The target was a glutaredoxin from Alphaproteobacteria, one of a family of small redox proteins. Its site ran from a short loop onto neighboring helices, mixing exposed arginines with nonpolar patches.

The target sequence: MPEIEIYTQRGCPFCVRAVALLESKKVPFKEINAPRGTQEREDAIRRSGGSTTVPQVFVGDRCLGGCDDLMSLERQGKLDAALGLGEN

The starting design, a 91-residue minibinder: NKKFKYLDIYIYDYDTDEEYYFYLDTDDKKWKKEYKKIIEKYKKIKNVMIVLFLRDENGIYADPLFVDKDGEIYIPKDYDFDFSEYLKFLQ

Modelled complex:
Amino acid sequence: MPEIEIYTQRGCPFCVRAVALLESKKVPFKEINAPRGTQEREDAIRRSGGSTTVPQVFVGDRCLGGCDDLMSLERQGKLDAALGLGEN
Amino acid sequence: NKKFKYLDIYIYDYDTDEEYYFYLDTDDKKWKKEYKKIIEKYKKIKNVMIVLFLRDENGIYADPLFVDKDGEIYIPKDYDFDFSEYLKFLQ
């Protein structure tokens, strides 16, 4: 199972929303504190292909995007598969 | 049109870097009283962000709503979203 990671910072409402969505899926994931100016933020920017904001969600090396992207996947019924939860 | 079952309250104190979470079930008839109690307490923090998340039965959140120092709900200028149904639900 590829590791699910989410880069966040404190005081970030969209981070709170994205974490809550992941928690609702009852999947293990790693929350990485990535305030501006840290190596963790630079890693998130590089791994996302240039996105400078948090949250950013990864399944292994694949970037699922930020809060809006997760919500879009959920509305389409595609988030479970993207997280590796669905059959197939 | 949408029915929201849960109200989450996220509170962030900019001076202390402390976070507070509250979780209210709108089926509990006392939820609005508890909401007001929480807002009255935490709006007194000098540099505070108070945020509301409305969740449905699937746990999906609507866009966040913000509470000001007077306890009034507002939306950021940058949001291109009609919050009228959310405000109606909170009345």

All structures and effects on binding described here came from computer prediction, with nothing measured at the bench.

At the start, the binder's strands covered the target's R10, G11, P13 and V16, while its loops reached the target's F14, R17 and A20. Each trial made substitutions in the running best binder and was compared with it.

The first trial examined Y10->H + D17->N + E19->N, and predicted binding was greatly diminished. Binder Y10 had hydrogen-bonded to the backbone of target G11, and both acids had formed salt bridges with target R10. The variant could not be placed reliably, perhaps because neutral amides and a smaller ring held this loop poorly.

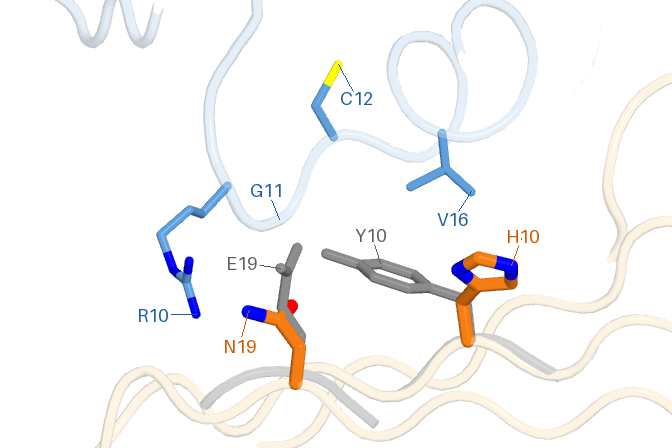
Y10->H and E19->N are overlaid on the earlier pose, with old side chains gray, new ones orange, and target R10, G11, C12 and V16 blue. Only one of the repeated predictions is pictured each time, with dashes for its possible hydrogen bonds; the description keeps to bonds found in a majority of the models.

With Y21->L + F81->Y + Q91->N, predicted binding went up, and this became the running best. The leucine gave up strand residue Y21's contact with target V16, and neither loop position touched the target steadily before or after. The contacts did not explain the gain.

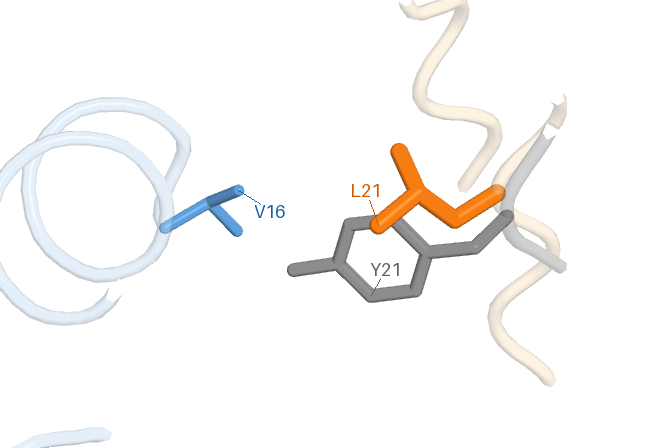
Y21->L is shown beside target V16.

Modeled next was E18->P + Y61->L + D63->T, which appeared to impair binding severely. In the binder's loop, Y61 had rested against target V16, R17 and A20, and D63 had paired with that arginine. No dependable arrangement emerged, and proline may also have disturbed the second strand, since it lacks a backbone hydrogen-bond donor.

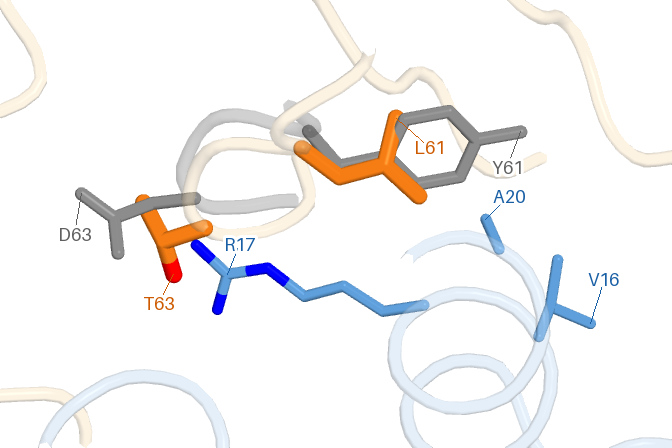
Y61->L and D63->T are overlaid on the earlier pose near target V16, R17 and A20.

When I60->F + A62->T + F66->L was examined, computed binding was sharply reduced. Binder I60 had only grazed the target's helices, A62's backbone had bonded to target R17, and F66 had covered target P13. Added loop bulk or a smaller strand residue might explain why the binder's placement became uncertain.

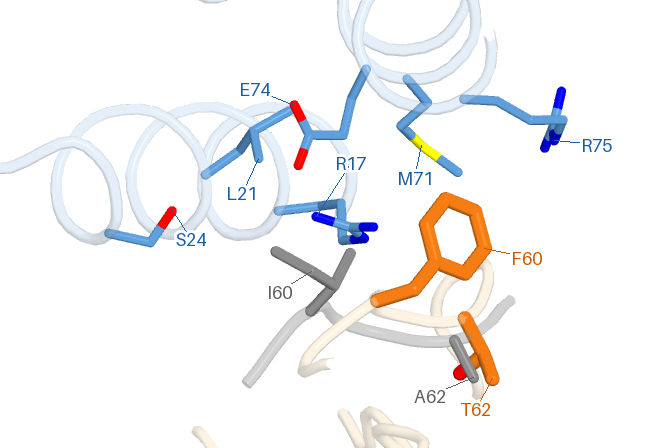
I60->F and A62->T appear with target R17, L21, M71 and E74.

For D17->S + E19->Q + F53->H, predicted binding went far down, with no convincing pose. Both acids facing target R10 were again neutralized, while the third-strand ring lying across target P13, V16 and R17 became more polar. Either change could have been costly.

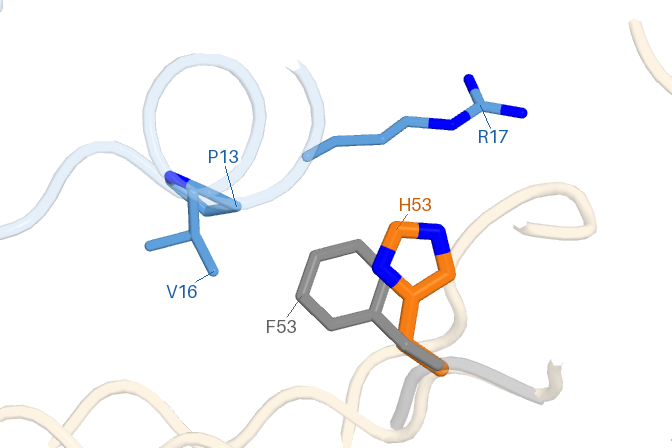
F53->H is overlaid on the earlier pose against target P13, V16 and R17.

Y61->P was modeled alone, and it appeared to enhance binding greatly. Proline kept the backbone hydrogen bond to target R17 and the packing against R17 and A20, while trading target V16 for L21. Next door, binder I60 settled against target L21 and E74, although binder E19 lost its salt bridge. Proline restricts the backbone, and plausibly shaped this loop to fit the helices. The variant became the running best.

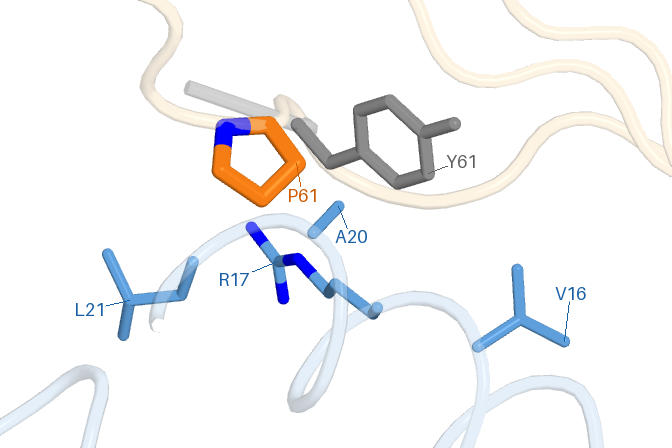
Y61->P is shown with target V16, R17, A20 and L21.

The next trial examined Y10->H + D17->N + I60->T, and expected binding was much diminished. Binder Y10 and D17 had hydrogen-bonded to the target's loop, and threonine offered less nonpolar surface than isoleucine for target L21. Without a trustworthy pose, the new contacts remained unknown.

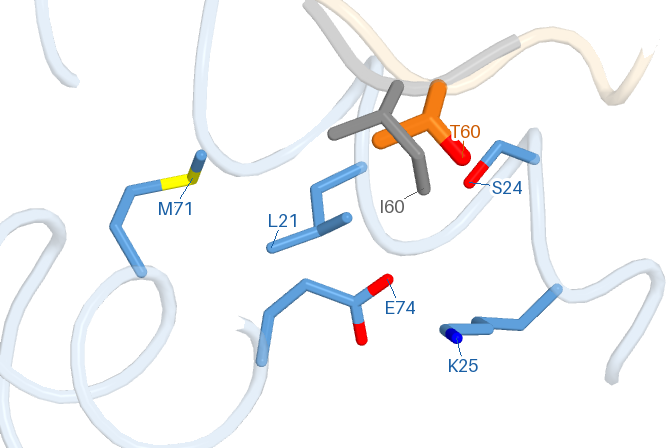
I60->T appears among target L21, S24, M71 and E74.

With Y12->W + A62->K + Y79->W, predicted binding fell steeply. On the first strand, the tryptophan kept tyrosine's contact with target G11 but lost target R10. Binder K62 still bonded to target R17, and W79 still met target F14, so the contacts explained little of so large a drop.

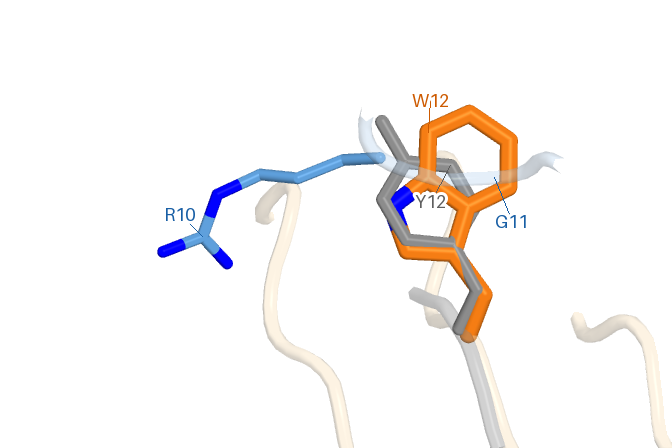
Y12->W is shown beside target R10 and G11.

Modeling D17->Y + D63->S + P64->E suggested badly impaired binding. The binder adopted a different pose: position 17 left target R10 for S24, position 63 lost its salt bridge to target R17, and position 64 left target F14 for G11 and V16. The new contacts apparently made poor replacements.

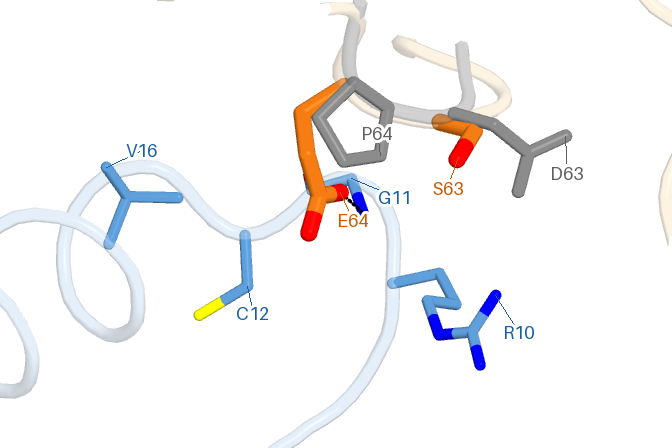
P64->E and D63->S appear near target R10, G11 and V16, with the old binder overlaid on the new pose.

For E19->P + R55->Y + P61->N, the prediction was far weaker binding, with no settled placement. Binder E19 had leaned on target R10, while R55 had scarcely reached target A20. Adding proline to a strand and removing it from the loop facing target L21 may both have distorted the binding surface.

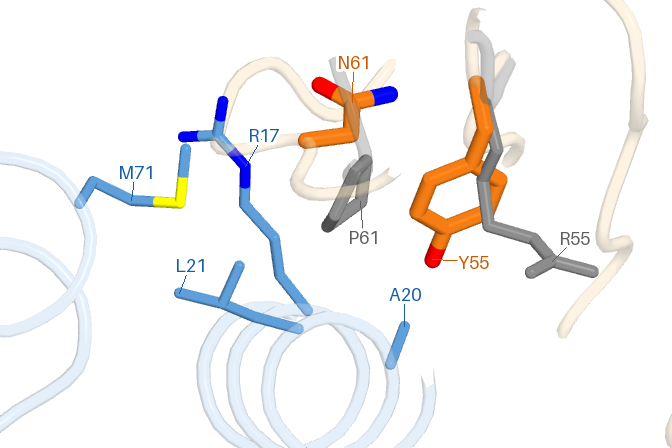
P61->N and R55->Y are overlaid on the earlier pose near target R17, A20 and L21.

With A62->P alone, computed binding went far down. The backbone bond to target R17 survived, but binder I60 came away from target L21. A second consecutive proline probably constrained the loop in a less suitable shape.

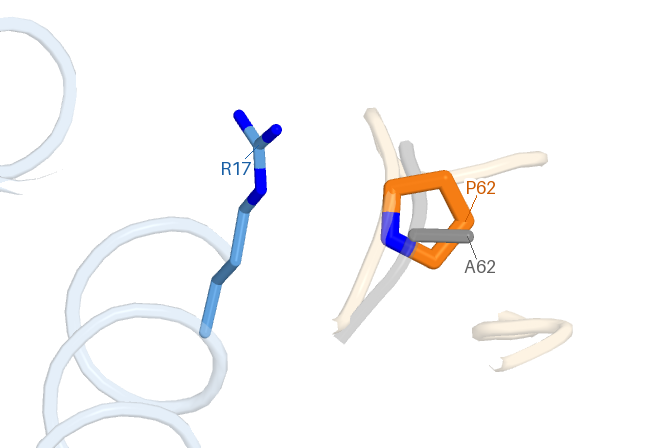
A62->P is shown with target R17.

What was modeled next was E34->K + P61->Y + Y79->E, and it appeared to weaken binding greatly. With tyrosine restored, binder positions 60 and 61 both lost target L21, and I60 lost target E74, although binder E19 regained its salt bridge. Glutamate at 79 also abandoned target F14, while helix position 34 made no steady contact either way. Lost nonpolar packing was a likely cause.

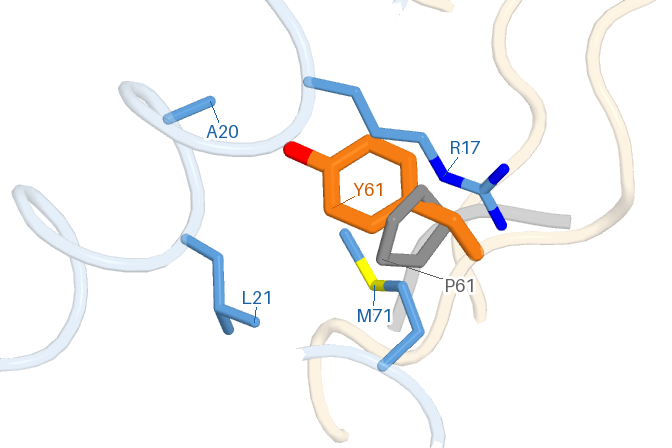
P61->Y appears near target R17, A20 and L21, with the old binder overlaid on the new pose.

When V51->M + P61->Y + A62->P was examined, predicted binding was severely diminished. On the third strand, binder V51 had sat against target P13, while the backbone at 61 and 62 had held target R17. No reliable pose remained. Shifting the proline along by one residue may have misshaped the loop, consistent with the single substitutions at both positions, but methionine's part was unclear.

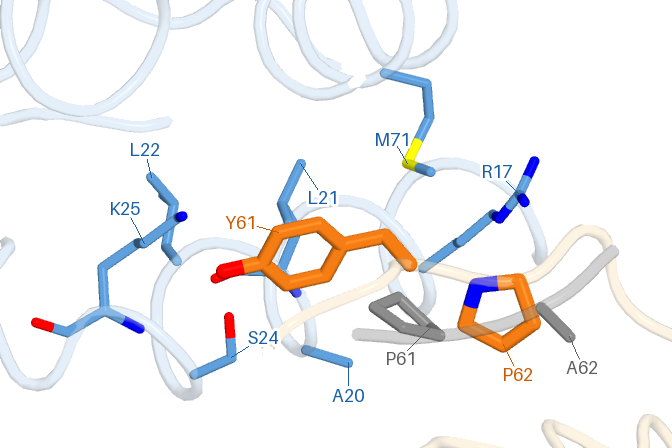
P61->Y and A62->P are overlaid on the earlier pose near target R17, A20 and L21.

With Y23->K + D63->P + D78->E, predicted binding went up. On the second strand, binder K23 formed a salt bridge with target E23, where tyrosine had made no steady contact. Binder P63 replaced a salt bridge to target R17 with packing, binder E19 paired with target R10 again, and position 78 stayed unengaged. The new charge pair or a firmer loop may have helped, and all three substitutions were carried forward.

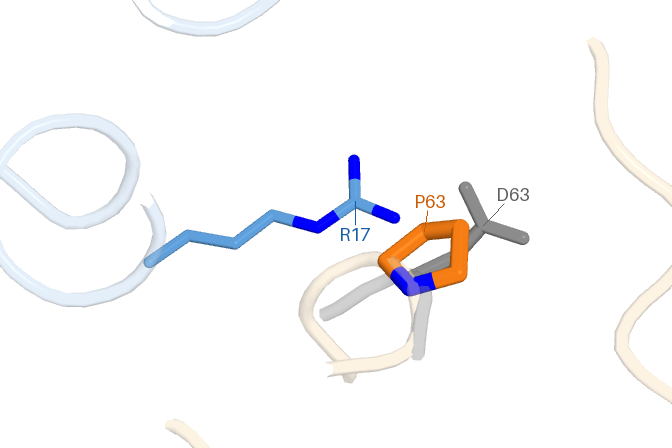
D63->P is shown beside target R17.

Modeled next was E19->P + I60->L + P64->V, which appeared to impair binding. Proline could not keep the salt bridge to target R10, though binder D17 formed one instead. Leucine held target E74 but lost L21, valine left target F14 for P13 and R17, and binder F53 traded target P13 for A20. The loop's fit seemed to depend on side-chain shape as well as nonpolar character.

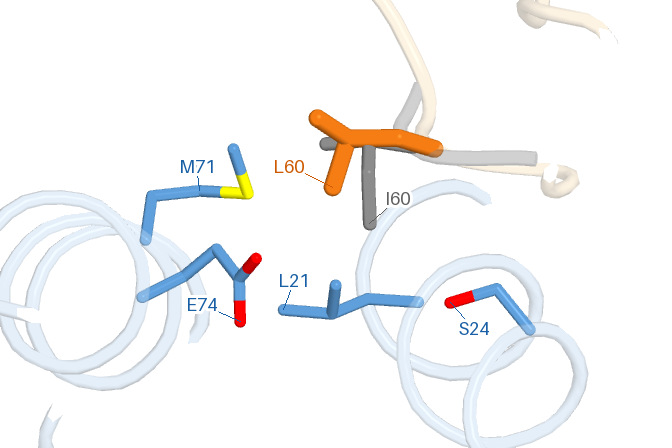
I60->L appears among target L21, S24, M71 and E74.

Another trial examined Y10->R + E19->Y + N58->S, and computed binding was greatly reduced, with the pose left in doubt. Loop residue N58 had merely brushed target S24. More likely, replacing the ring against target G11 and V16 with a positive charge, while removing an acid, made the binder a poor match for the region around target R10.

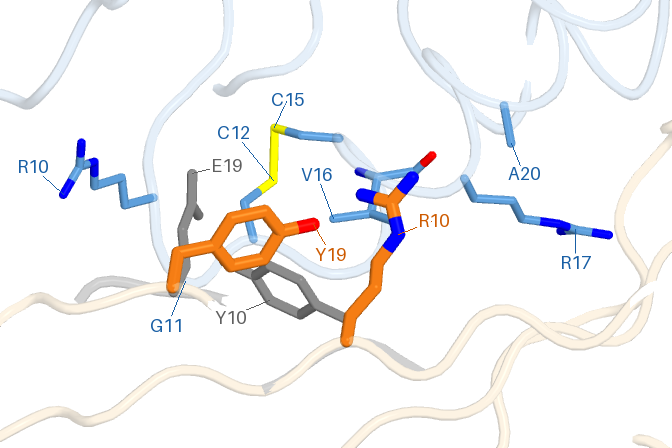
Y10->R and E19->Y are overlaid on the earlier pose near target R10, G11 and V16.

For F53->Y, predicted binding stayed about level. The ring still covered target P13, V16 and R17, and tyrosine added a hydrogen bond to the backbone of P13. That bond may only have repaid the cost of taking a hydroxyl out of water. The running best kept phenylalanine.

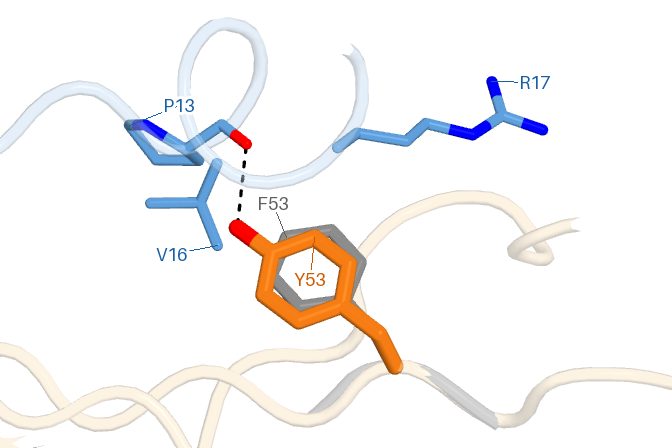
F53->Y is shown against target P13, V16 and R17.

Modeling E19->D + M49->L + A62->E appeared to leave binding essentially unaffected, and the variant was not kept. The shorter acid still touched target R10 without a salt bridge, leucine covered target G11 and P13 as methionine had, and glutamate retained the backbone bond to target R17. Preserving most contacts probably accounted for the similar result.

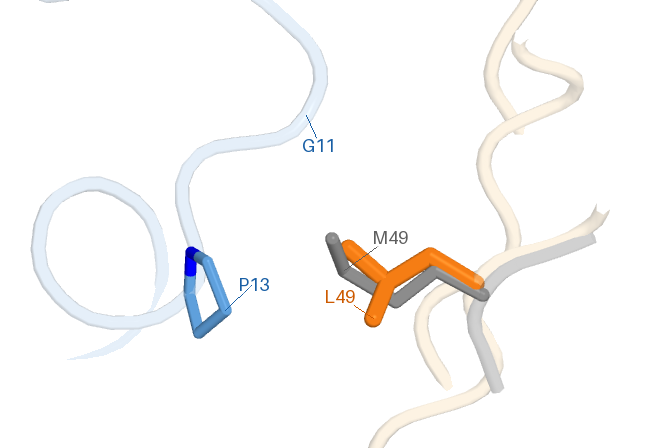
M49->L is shown beside target G11 and P13.

The overall best design therefore carried Y21->L + Y23->K + Y61->P + D63->P + D78->E + F81->Y + Q91->N. Its interface was modeled with confidence, and it was predicted to bind far better than the starting design.

The final sequence: NKKFKYLDIYIYDYDTDEEYLFKLDTDDKKWKKEYKKIIEKYKKIKNVMIVLFLRDENGIPAPPLFVDKDGEIYIPKEYDYDFSEYLKFLN

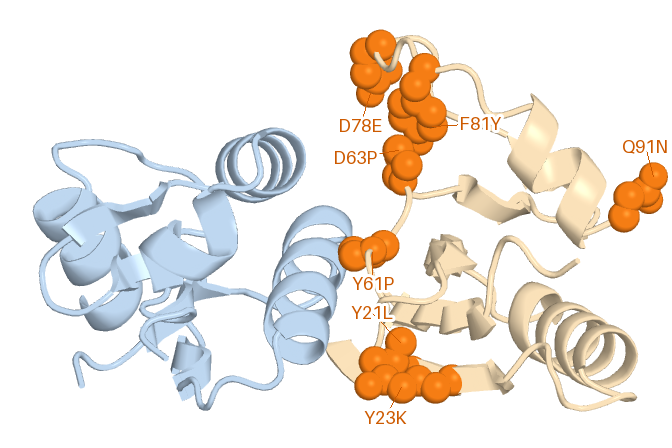
The whole final complex shows the target in pale blue, the binder in pale orange, and side chains that differ from the start as orange spheres.

For this target, the predictions most clearly favored a binder loop shaped to fit the helices: isoleucine at 60 and proline at 61 against target L21, with the backbone at 61 and 62 bonding to target R17. Proline suited 61 and was accommodated at 63, but was strongly disfavored at 62. Binder P64 and Y79 covered target F14.

On the strands, the favored designs had tyrosines at 10 and 12 over target G11, acids at 17 and 19 beside target R10, and largely nonpolar side chains at 49, 51, 53 and 66 around target P13, with either phenylalanine or tyrosine at 53. Lysine at 23, facing target E23, was a plausible further help. Although the evidence came from combined substitutions, the predictions argued against neutralizing both acids, putting proline in the second strand, or replacing the interface's aromatic rings with smaller or charged side chains.